Side-chain recognition between a minibinder and an Actinobacillus lipoprotein

The surface that the binder covered on its target, a lipoprotein from Actinobacillus, was largely helical. A nonpolar patch of leucine, valine, isoleucine and tryptophan lay beside several glutamates. The structures and binding outcomes described here were estimated by computation, and none was measured.

Target sequence, possibly one domain of the protein: MKKYLFGSLCLFTCVSSLATPIPTELQNELQASGWKMQIDDAHDTVRIQLPYDNISPQKVRNLVLEACELIVLSDWQYRPSFQTLELRNASNNAGWRLSMSYADCDKAINLENSDPRLESRYFKDNLHRF

Starting binder, 64 residues: MNLSGLTLEEIEARFREAIRRQRTRPDAFRLYLAFAPYIVPPGDFDDDQREVLRRLFKAVKAVQ

A model of the two together, with the target as the first chain:
């Protein structure tokens, strides 16, 4: 007589695109300043959720540079590998996306704010609103 | 620490005094995060505010 153990589990496991958690101390420090960071390794994306309802096109370049500074200044805890940067509004439903890596961030933030290479190398035809 | 009511110039001066006492990048980073909300409060910010933050960033990077 064969002993049958049932355990047939009909689970649909969703392949979850899991955000890579950043260190808890870093996340707590960022949230105290009103910024949230999430790493989406499946899409090579860093997402920065900002405490603004609207990220205006007149401010987005400065906000990208600020996000880059945050990523670089916090790299002693965690250095993300990414090719895309997203800035999202407070409701996480709209924002801006651009092709930008850690190396791009590191180079861009060392240029003067008035340097025309900021636009020509990093922002021209690269800022996409969604 | 209460930086409310100070101008951007006064906030930056306070930051430069405080960062001289920081010995490590993590401590300097925490100082930056403590000052940043007084330079760029919640909401949109302008180029002058951004430039102050950029100078604070450079000061943090120099702590190594």
């Amino acid at each position: 007589m064969k002993k049958y153990l049932f355990g047939s589990l009909c689970l649909f496991t969703c392949v979850s695109s899991l955000a890579t958690p950043i260190p808890t101390e870093l996340q707590n420090e960022l949230q105290a300043s009103g910024w949230k960071m999430q790493i989406d390794d499946a899409h090579d994306t860093v997402r920065i959720q900002l405490p603004y309802d609207n990220i205006s096109p007149q401010k987005v370049r400065n906000l990208v540079l600020e996000a880059c500074e945050l990523i670089v200044l916090s790299d002693w805890q965690y250095r993300p590998s990414f090719q895309t940067l997203e800035l999202r509004n407070a409701s996480n439903n709209a924002g801006w996306r651009l092709s930008m890596s850690y190396a791009d961030c590191d180079k861009a933030i060392n240029l003067e704010n008035s340097d025309p290479r900021l636009e020509s190398r990093y922002f021209k035809d690269n800022l996409h609103r969604f | 620490m209460n930086l409310s009511g100070l101008t951007l110039e006064e906030i930056e001066a306070r930051f430069r005094e405080a960062i001289r006492r920081q010995r490590t990048r993590p401590d300097a980073f925490r100082l930056y995060l403590a000052f940043a909300p007084y330079i760029v409060p919640p909401g949109d910010f302008d180029d002058d505010q951004r430039e102050v933050l950029r100078r604070l960033f450079k000061a943090v990077k120099a702590v190594q």

From the binder's second helix, Phe29 lay against target Leu26, Leu70, Leu73, Ser74 and Trp76, while Arg30 paired with target Glu29. From its third helix, Phe57 met target Val72, Leu73 and Ile109, and Arg50 paired with target Glu69. Each round applied substitutions to the running best, initially this design, and was judged against it.

Round 1. The Phe29Tyr/Pro41Ser variant's predicted engagement with the target faded sharply. Binder Phe29 had occupied the nonpolar patch, whereas Pro41, in the binder's loop, had no steady contact. The variant could not be placed reliably. A hydroxyl among leucines or a looser loop may have been responsible, and the starting design was retained.

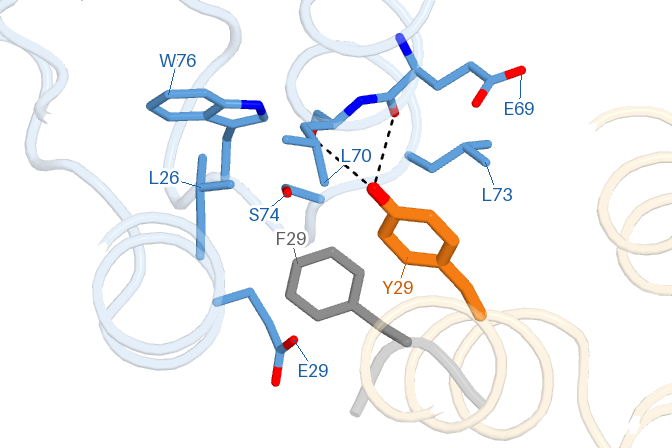
Phe29Tyr is shown with the old side chain gray, the new one orange, and target residues, including Leu70, Leu73 and Trp76, blue. Here and below, any dashes link polar atoms that lie close in one sampled model; the discussion ignores those that don't recur across predictions.

Round 2. Following Leu33Gly/Arg54Phe, modelled binding was greatly reduced. Binder Leu33 had touched target Glu29, and binder Arg54 had lain against target Glu112 while hydrogen-bonding to the backbone of neighboring Leu111. No dependable pose emerged. Glycine tends to destabilize helices and a phenyl ring cannot supply that bond, so either substitution could have contributed.

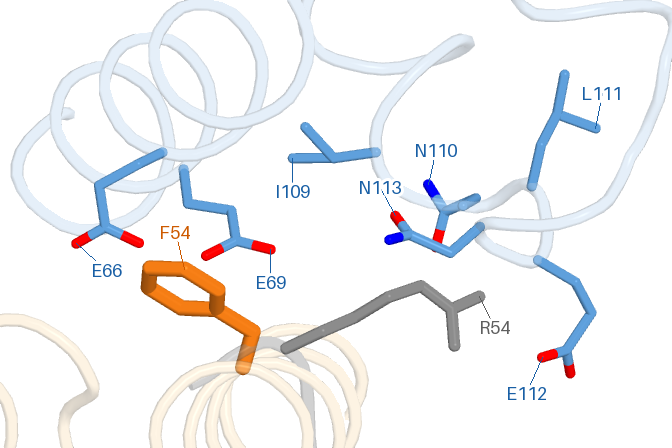
Arg54Phe is overlaid on the earlier pose near target Glu69, Leu111 and Glu112.

Round 3. Once Pro41Tyr/Asp44Gln/Arg54Tyr was in the sequence, expected affinity was far lower. Binder Asp44 had rested against target Lys59 and binder Arg54 against target Glu112, while the proline had no regular partner. The variant's position was uncertain. Removing complementary charges was a plausible cause, though inseparable from the proline's replacement.

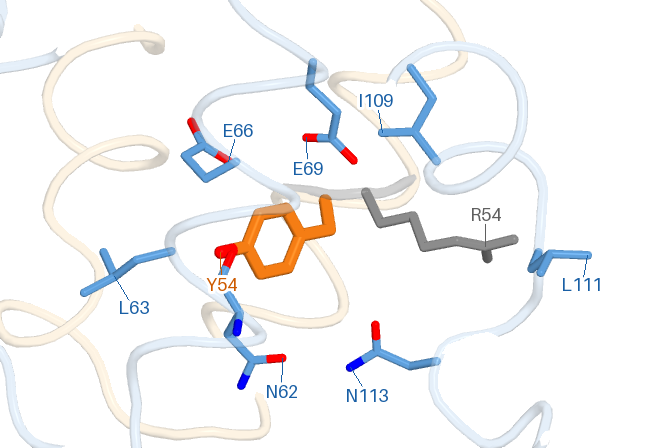
Arg54Tyr is overlaid on the earlier pose near target Glu66, Glu69 and Leu111.

Round 4. The Phe57Pro/Val60Arg variant's computed engagement weakened. Binder Phe57 and Val60 had together covered the nonpolar surface around target Leu73, and no convincing arrangement replaced theirs. Proline probably disturbed the third helix, and arginine may have suited a leucine neighbor poorly.

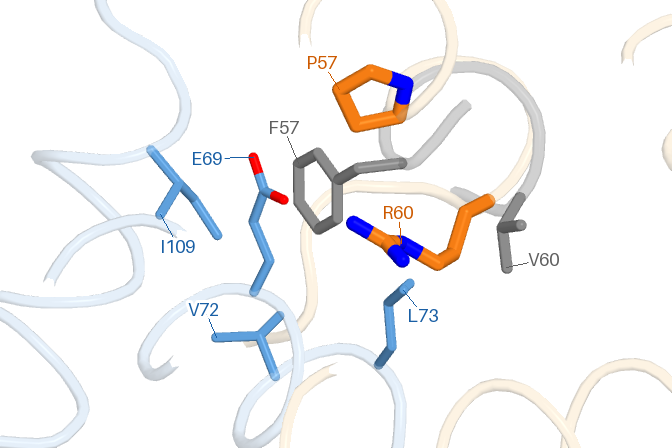
Phe57Pro/Val60Arg is overlaid on the earlier pose beside target Val72, Leu73 and Ile109.

Round 5. Following Arg30Ile/Tyr32Leu/Leu53Val, predicted binding fell steeply. The binder gave up the arginine that paired with target Glu29 and the ring that touched target Leu73; its Leu53 had shown no steady contact. Without a reliable model of the complex, the loss could not be divided among the substitutions.

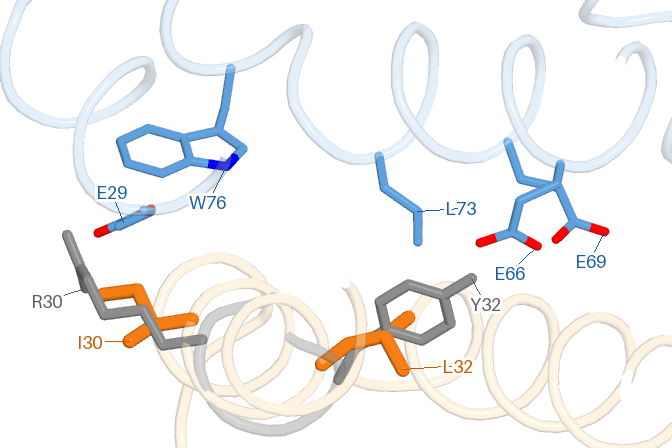
Arg30Ile/Tyr32Leu is overlaid on the earlier pose with target Glu29, Glu66 and Leu73.

Round 6. With Pro26Glu in the sequence, expected affinity was higher, and the variant became the running best. Binder Glu26 kept the proline's contact with target Trp76, despite approaching the like charge of target Glu25. Elsewhere, binder Tyr32 reached target Leu70, binder Phe45 gained a backbone hydrogen bond with target Asn62, and binder Arg50 paired with target Glu66. Binder Glu51 no longer crowded target Glu112, although bonds to target Leu111 and Asp106 disappeared. The benefit may therefore have come from a small resettling of the whole interface.

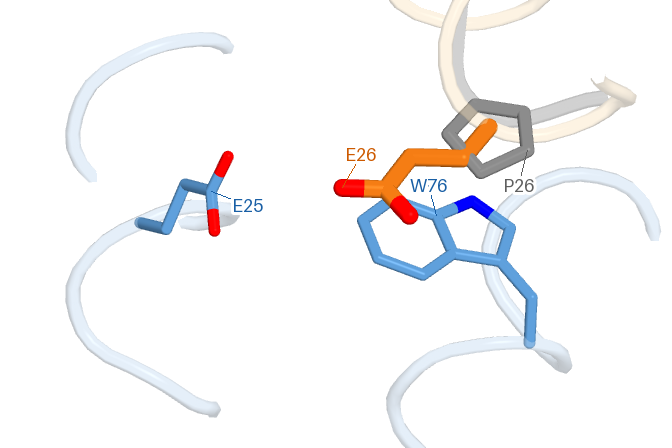
Pro26Glu is shown with target Glu25 and Trp76.

Round 7. The Phe45His variant's predicted engagement faded severely. In the binder's loop, Phe45 had lain against target Asn62, Leu63 and Glu66. With histidine, the binder found no settled position, suggesting that a smaller, more polar ring could not replace that packing in this sequence.

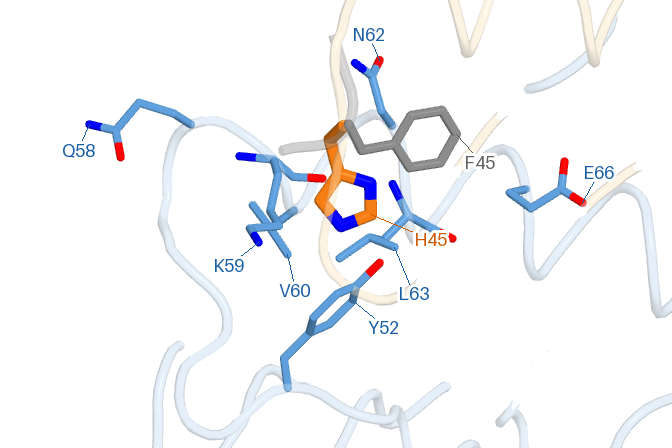
Phe45His is overlaid on the earlier pose among target Asn62, Leu63 and Glu66.

Round 8. Following Phe45His/Gln49Gly, computed binding was greatly reduced. Gln49, in the binder's third helix, had made no consistent target contact. Removing its side chain evidently did not compensate here for losing the phenyl ring beside target Leu63, and the pose was again uncertain.

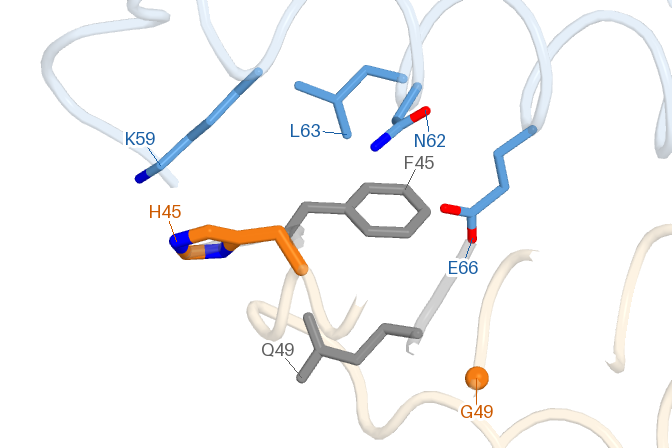
Phe45His/Gln49Gly is shown with target Lys59, Asn62, Leu63 and Glu66.

Round 9. Once Ala36Leu/Arg54His/Lys58Gln was present, predicted affinity was higher, and all three substitutions were carried forward. Unlike the alanine, binder Leu36 grazed target Leu30, Ser33, Glu66 and Leu70. Binder His54 hydrogen-bonded to target Glu69 and Glu112, where arginine had by then only rested against the latter. Binder position 58 had no steady contact in either form. The new bonds and added nonpolar bulk were both plausible contributors, but neither was tested alone.

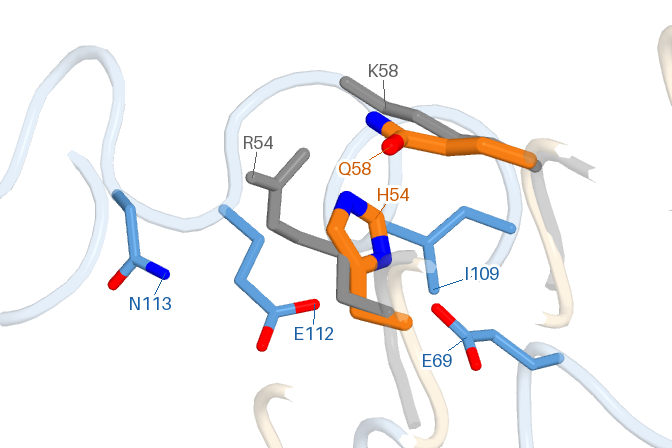
Arg54His/Lys58Gln is shown with target Glu69, Ile109, Glu112 and Asn113.

Round 10. The Tyr32Lys/Gly43Ser variant's modelled engagement dropped sharply. Binder Tyr32 had hydrogen-bonded to target Glu66 while covering target Leu70 and Leu73, and binder Gly43 had brushed target Tyr52 and Lys59. No trustworthy pose remained. Lysine may have been a poor match for the leucines, or serine may have restricted the loop.

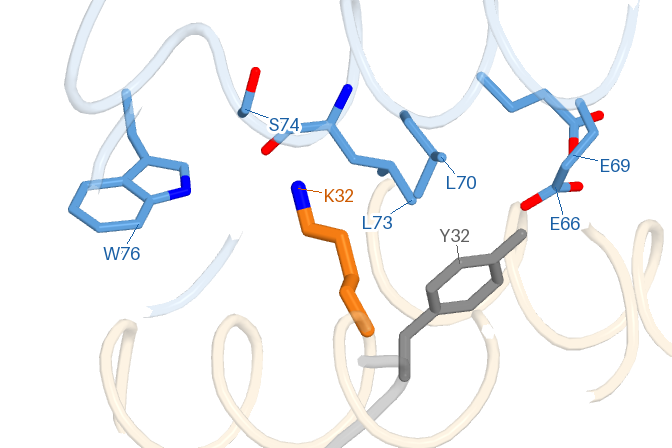
Tyr32Lys is overlaid on the earlier pose near target Glu66, Leu70 and Leu73.

Round 11. Following Leu53Arg, predicted binding was much reduced. Binder Leu53 had lain against target Glu66, yet supplying an opposite charge left the complex poorly defined. The leucine's shape and nonpolar character probably mattered more, perhaps also for the binder's own fold.

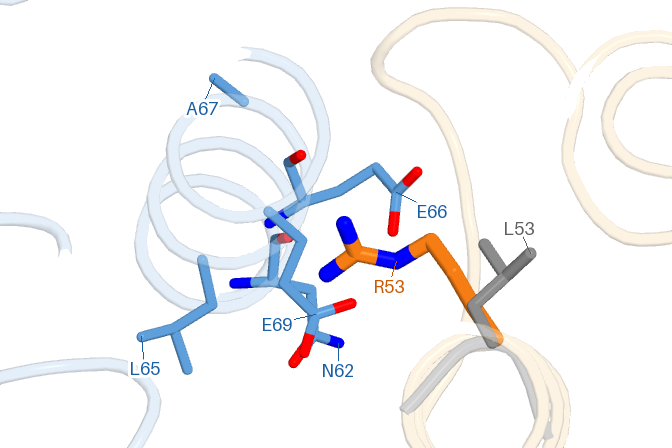
Leu53Arg is overlaid on the earlier pose near target Leu65, Glu66 and Glu69.

Round 12. With Tyr32Lys/Asp46Tyr in place, expected affinity was far lower. Binder Asp46 had only skimmed target Asn62, whereas binder Tyr32 had provided both packing and a hydrogen bond. The variant could not be positioned with confidence. The resemblance to round 10 pointed toward the lysine, although it was never introduced alone.

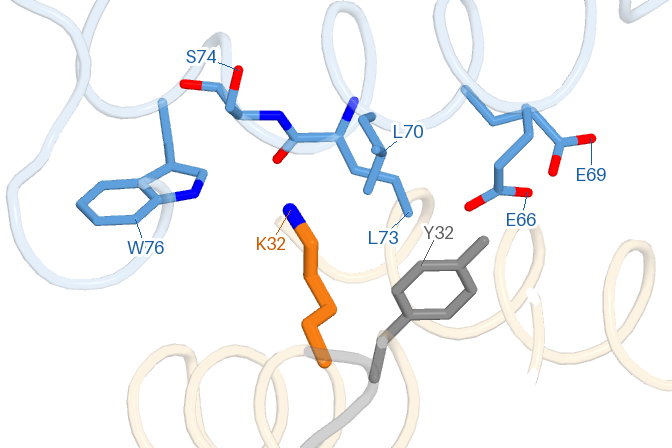
Tyr32Lys is overlaid on the earlier pose with target Glu66, Glu69, Leu70 and Leu73.

Round 13. The Arg50His variant's computed engagement weakened greatly. Binder Arg50 had formed salt bridges with target Glu66, Glu69 and Glu112. Histidine still touched target Asn62 and Leu65 and hydrogen-bonded to target Glu112, and binder His54 gained a bond to target Asn113, but the salt bridges were gone. A short, mostly neutral side chain apparently could not satisfy this acidic cluster.

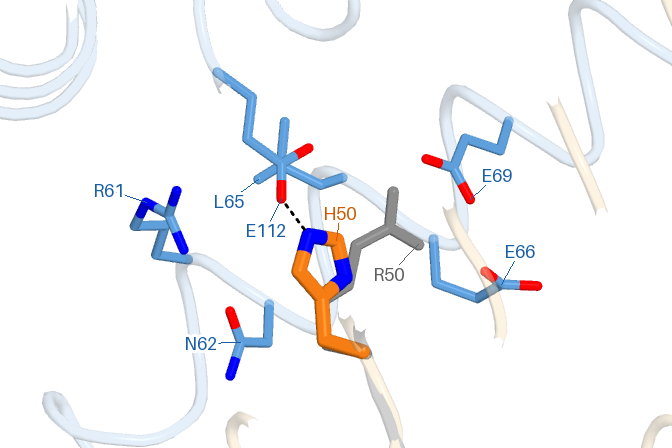
Arg50His is shown among target Asn62, Leu65, Glu66, Glu69 and Glu112.

Round 14. Following Leu53Asp, modelled binding was severely reduced. An acid replaced the binder leucine beside target Glu66, and no reliable pose resulted. Repulsion may have contributed, but since arginine had also fared badly, loss of nonpolar packing was the simpler shared explanation.

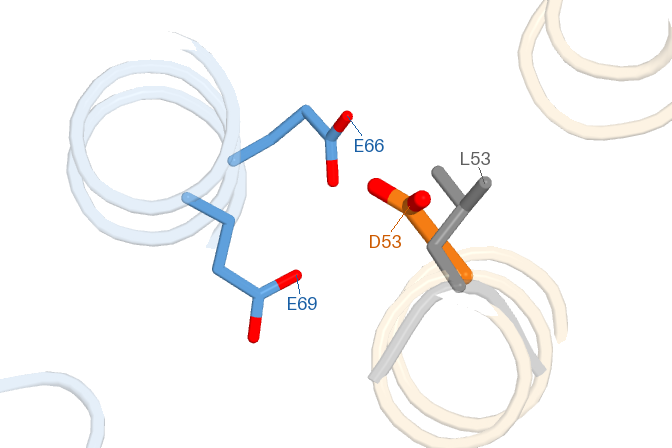
Leu53Asp is overlaid on the earlier pose beside target Glu66 and Glu69.

Round 15. Once Phe29Leu was in the sequence, predicted affinity was much lower. The binder's ring had spanned target Leu70, Leu73, Ser74 and Trp76, of which leucine reached only Leu73. Binder Glu26 also lost touch with target Trp76, and binder Phe45 with target Glu66. Hydrophobicity alone seemed insufficient without the breadth of the ring.

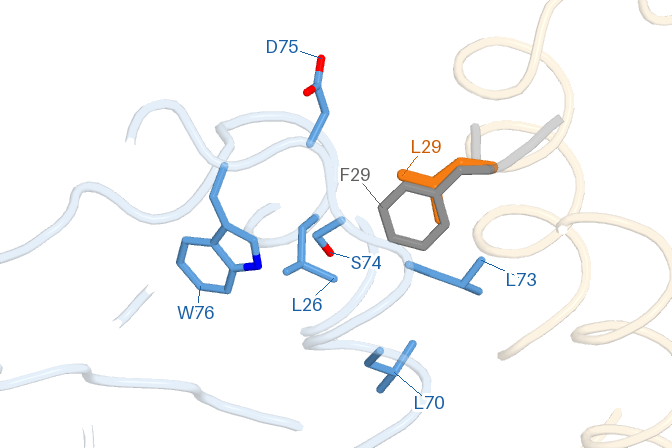
Phe29Leu is shown with target Leu70, Leu73, Ser74 and Trp76.

Round 16. The Arg50Phe variant's predicted engagement faded sharply. Phenylalanine lay against target Lys59 and Asn62, away from the arginine's acidic partners, and the binder shifted. Its Arg25 now paired with target Glu69 and bonded to the backbone of target Ile109, while its Phe29 left target Ser74 and Trp76. As with histidine, losing the positive charge probably removed an anchor.

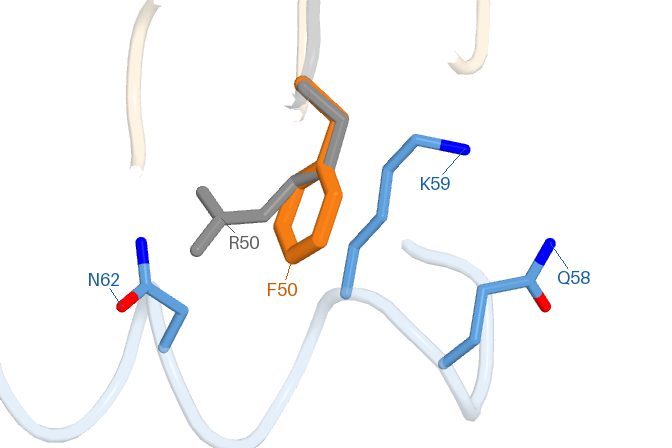
Arg50Phe is shown near target Gln58, Lys59 and Asn62, with the old binder overlaid on the new pose.

Round 17. Following Leu33Lys/Asp44Phe, computed binding was greatly reduced. Binder Leu33 had rested on target Leu26 and Glu29, while binder Asp44 had made only glancing contact with target Lys59. The variant's placement was unresolved. Lost leucine packing may have outweighed any attraction between lysine and glutamate, though the loop substitution could also have mattered.

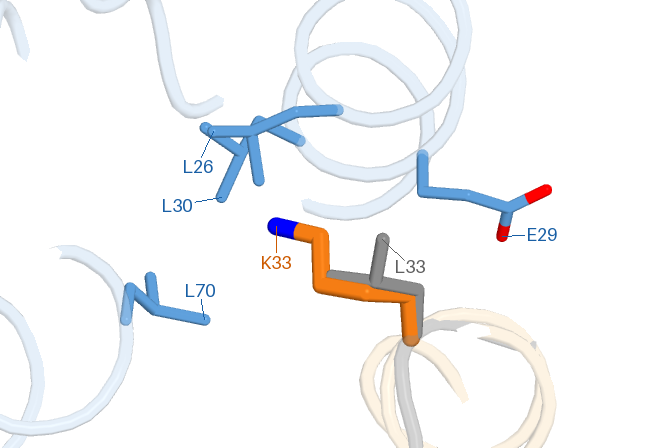
Leu33Lys is overlaid on the earlier pose near target Leu26, Glu29 and Leu30.

Round 18. With Phe45His/Gln49Gly in the sequence, expected affinity was higher, and this variant became the running best. Binder His45 kept the ring's contacts with target Leu63 and Glu66, adding a hydrogen bond to that glutamate and a backbone bond with target Lys59. Binder Leu33 exchanged target Leu26 for target Leu30 and Ser33, and binder Leu36 reached target Trp35, while binder Tyr32 released target Glu66 and Leu70. The same pair had fared far worse in round 8, so its predicted benefit apparently depended on the substitutions from round 9.

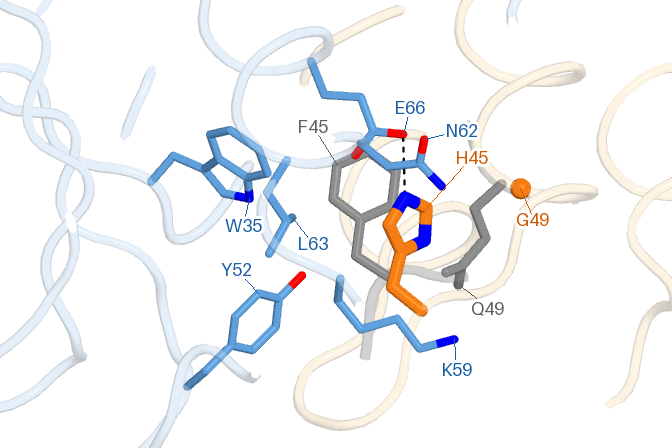
Phe45His/Gln49Gly is shown with target Trp35, Lys59, Leu63 and Glu66.

Round 19. The Phe29Leu/Leu36Phe/His45Phe variant's modelled engagement weakened, and the running best was retained. Binder Phe36 kept target Ser33 and Trp35 and extended to target Leu30, Glu66 and Leu70. However, binder Leu29 held only target Leu73 and Trp76, binder Phe45 lacked the histidine's hydrogen bonds, and binder Arg30 lost its salt bridge with target Glu29. Renewed bonds from binder Tyr32 and Arg50 to target Glu66 apparently did not compensate. Round 15 made Phe29Leu a likely contributor, while the effect of Leu36Phe remained unknown.

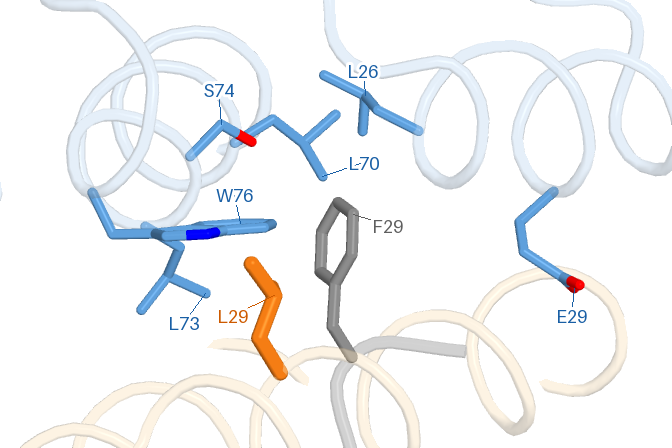
Phe29Leu is shown with target Leu26, Leu70, Leu73 and Trp76.

The best design overall came from round 18. It carried Pro26Glu/Ala36Leu/Phe45His/Gln49Gly/Arg54His/Lys58Gln and was predicted to bind far better than the starting design, with a confidently modelled interface.

Final binder: MNLSGLTLEEIEARFREAIRRQRTREDAFRLYLAFLPYIVPPGDHDDDGREVLHRLFQAVKAVQ

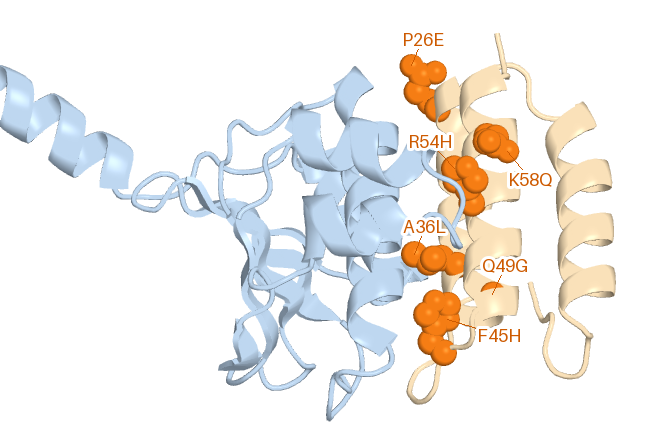
The final complex is shown with the target pale blue, the binder pale orange, and side chains that differ from the start as orange spheres.

The predictions favored broad nonpolar coverage around target Leu73. Binder position 29 was best served by phenylalanine, which leucine could not replace. Binder Tyr32, Phe57 and Val60 completed that cover, and binder Leu33 and Leu36 extended it toward target Leu30 and Trp35, although these were tested only in combinations. Glutamate was preferred to proline at binder position 26, beside target Trp76.

At target Glu66 and Glu69, the predictions favored a long, positive arginine at binder position 50 and a nonpolar leucine at 53. Hydrogen-bonding histidines at binder positions 45 and 54 also belonged to the best design, but His45 was favored only in the company of binder Gly49 and the round 9 substitutions. The predictions argued most directly against shrinking binder Phe29, neutralizing binder Arg50 or putting either charge at binder position 53. Less directly, they argued against lysine at binder position 32 or 33 and proline in place of binder Phe57.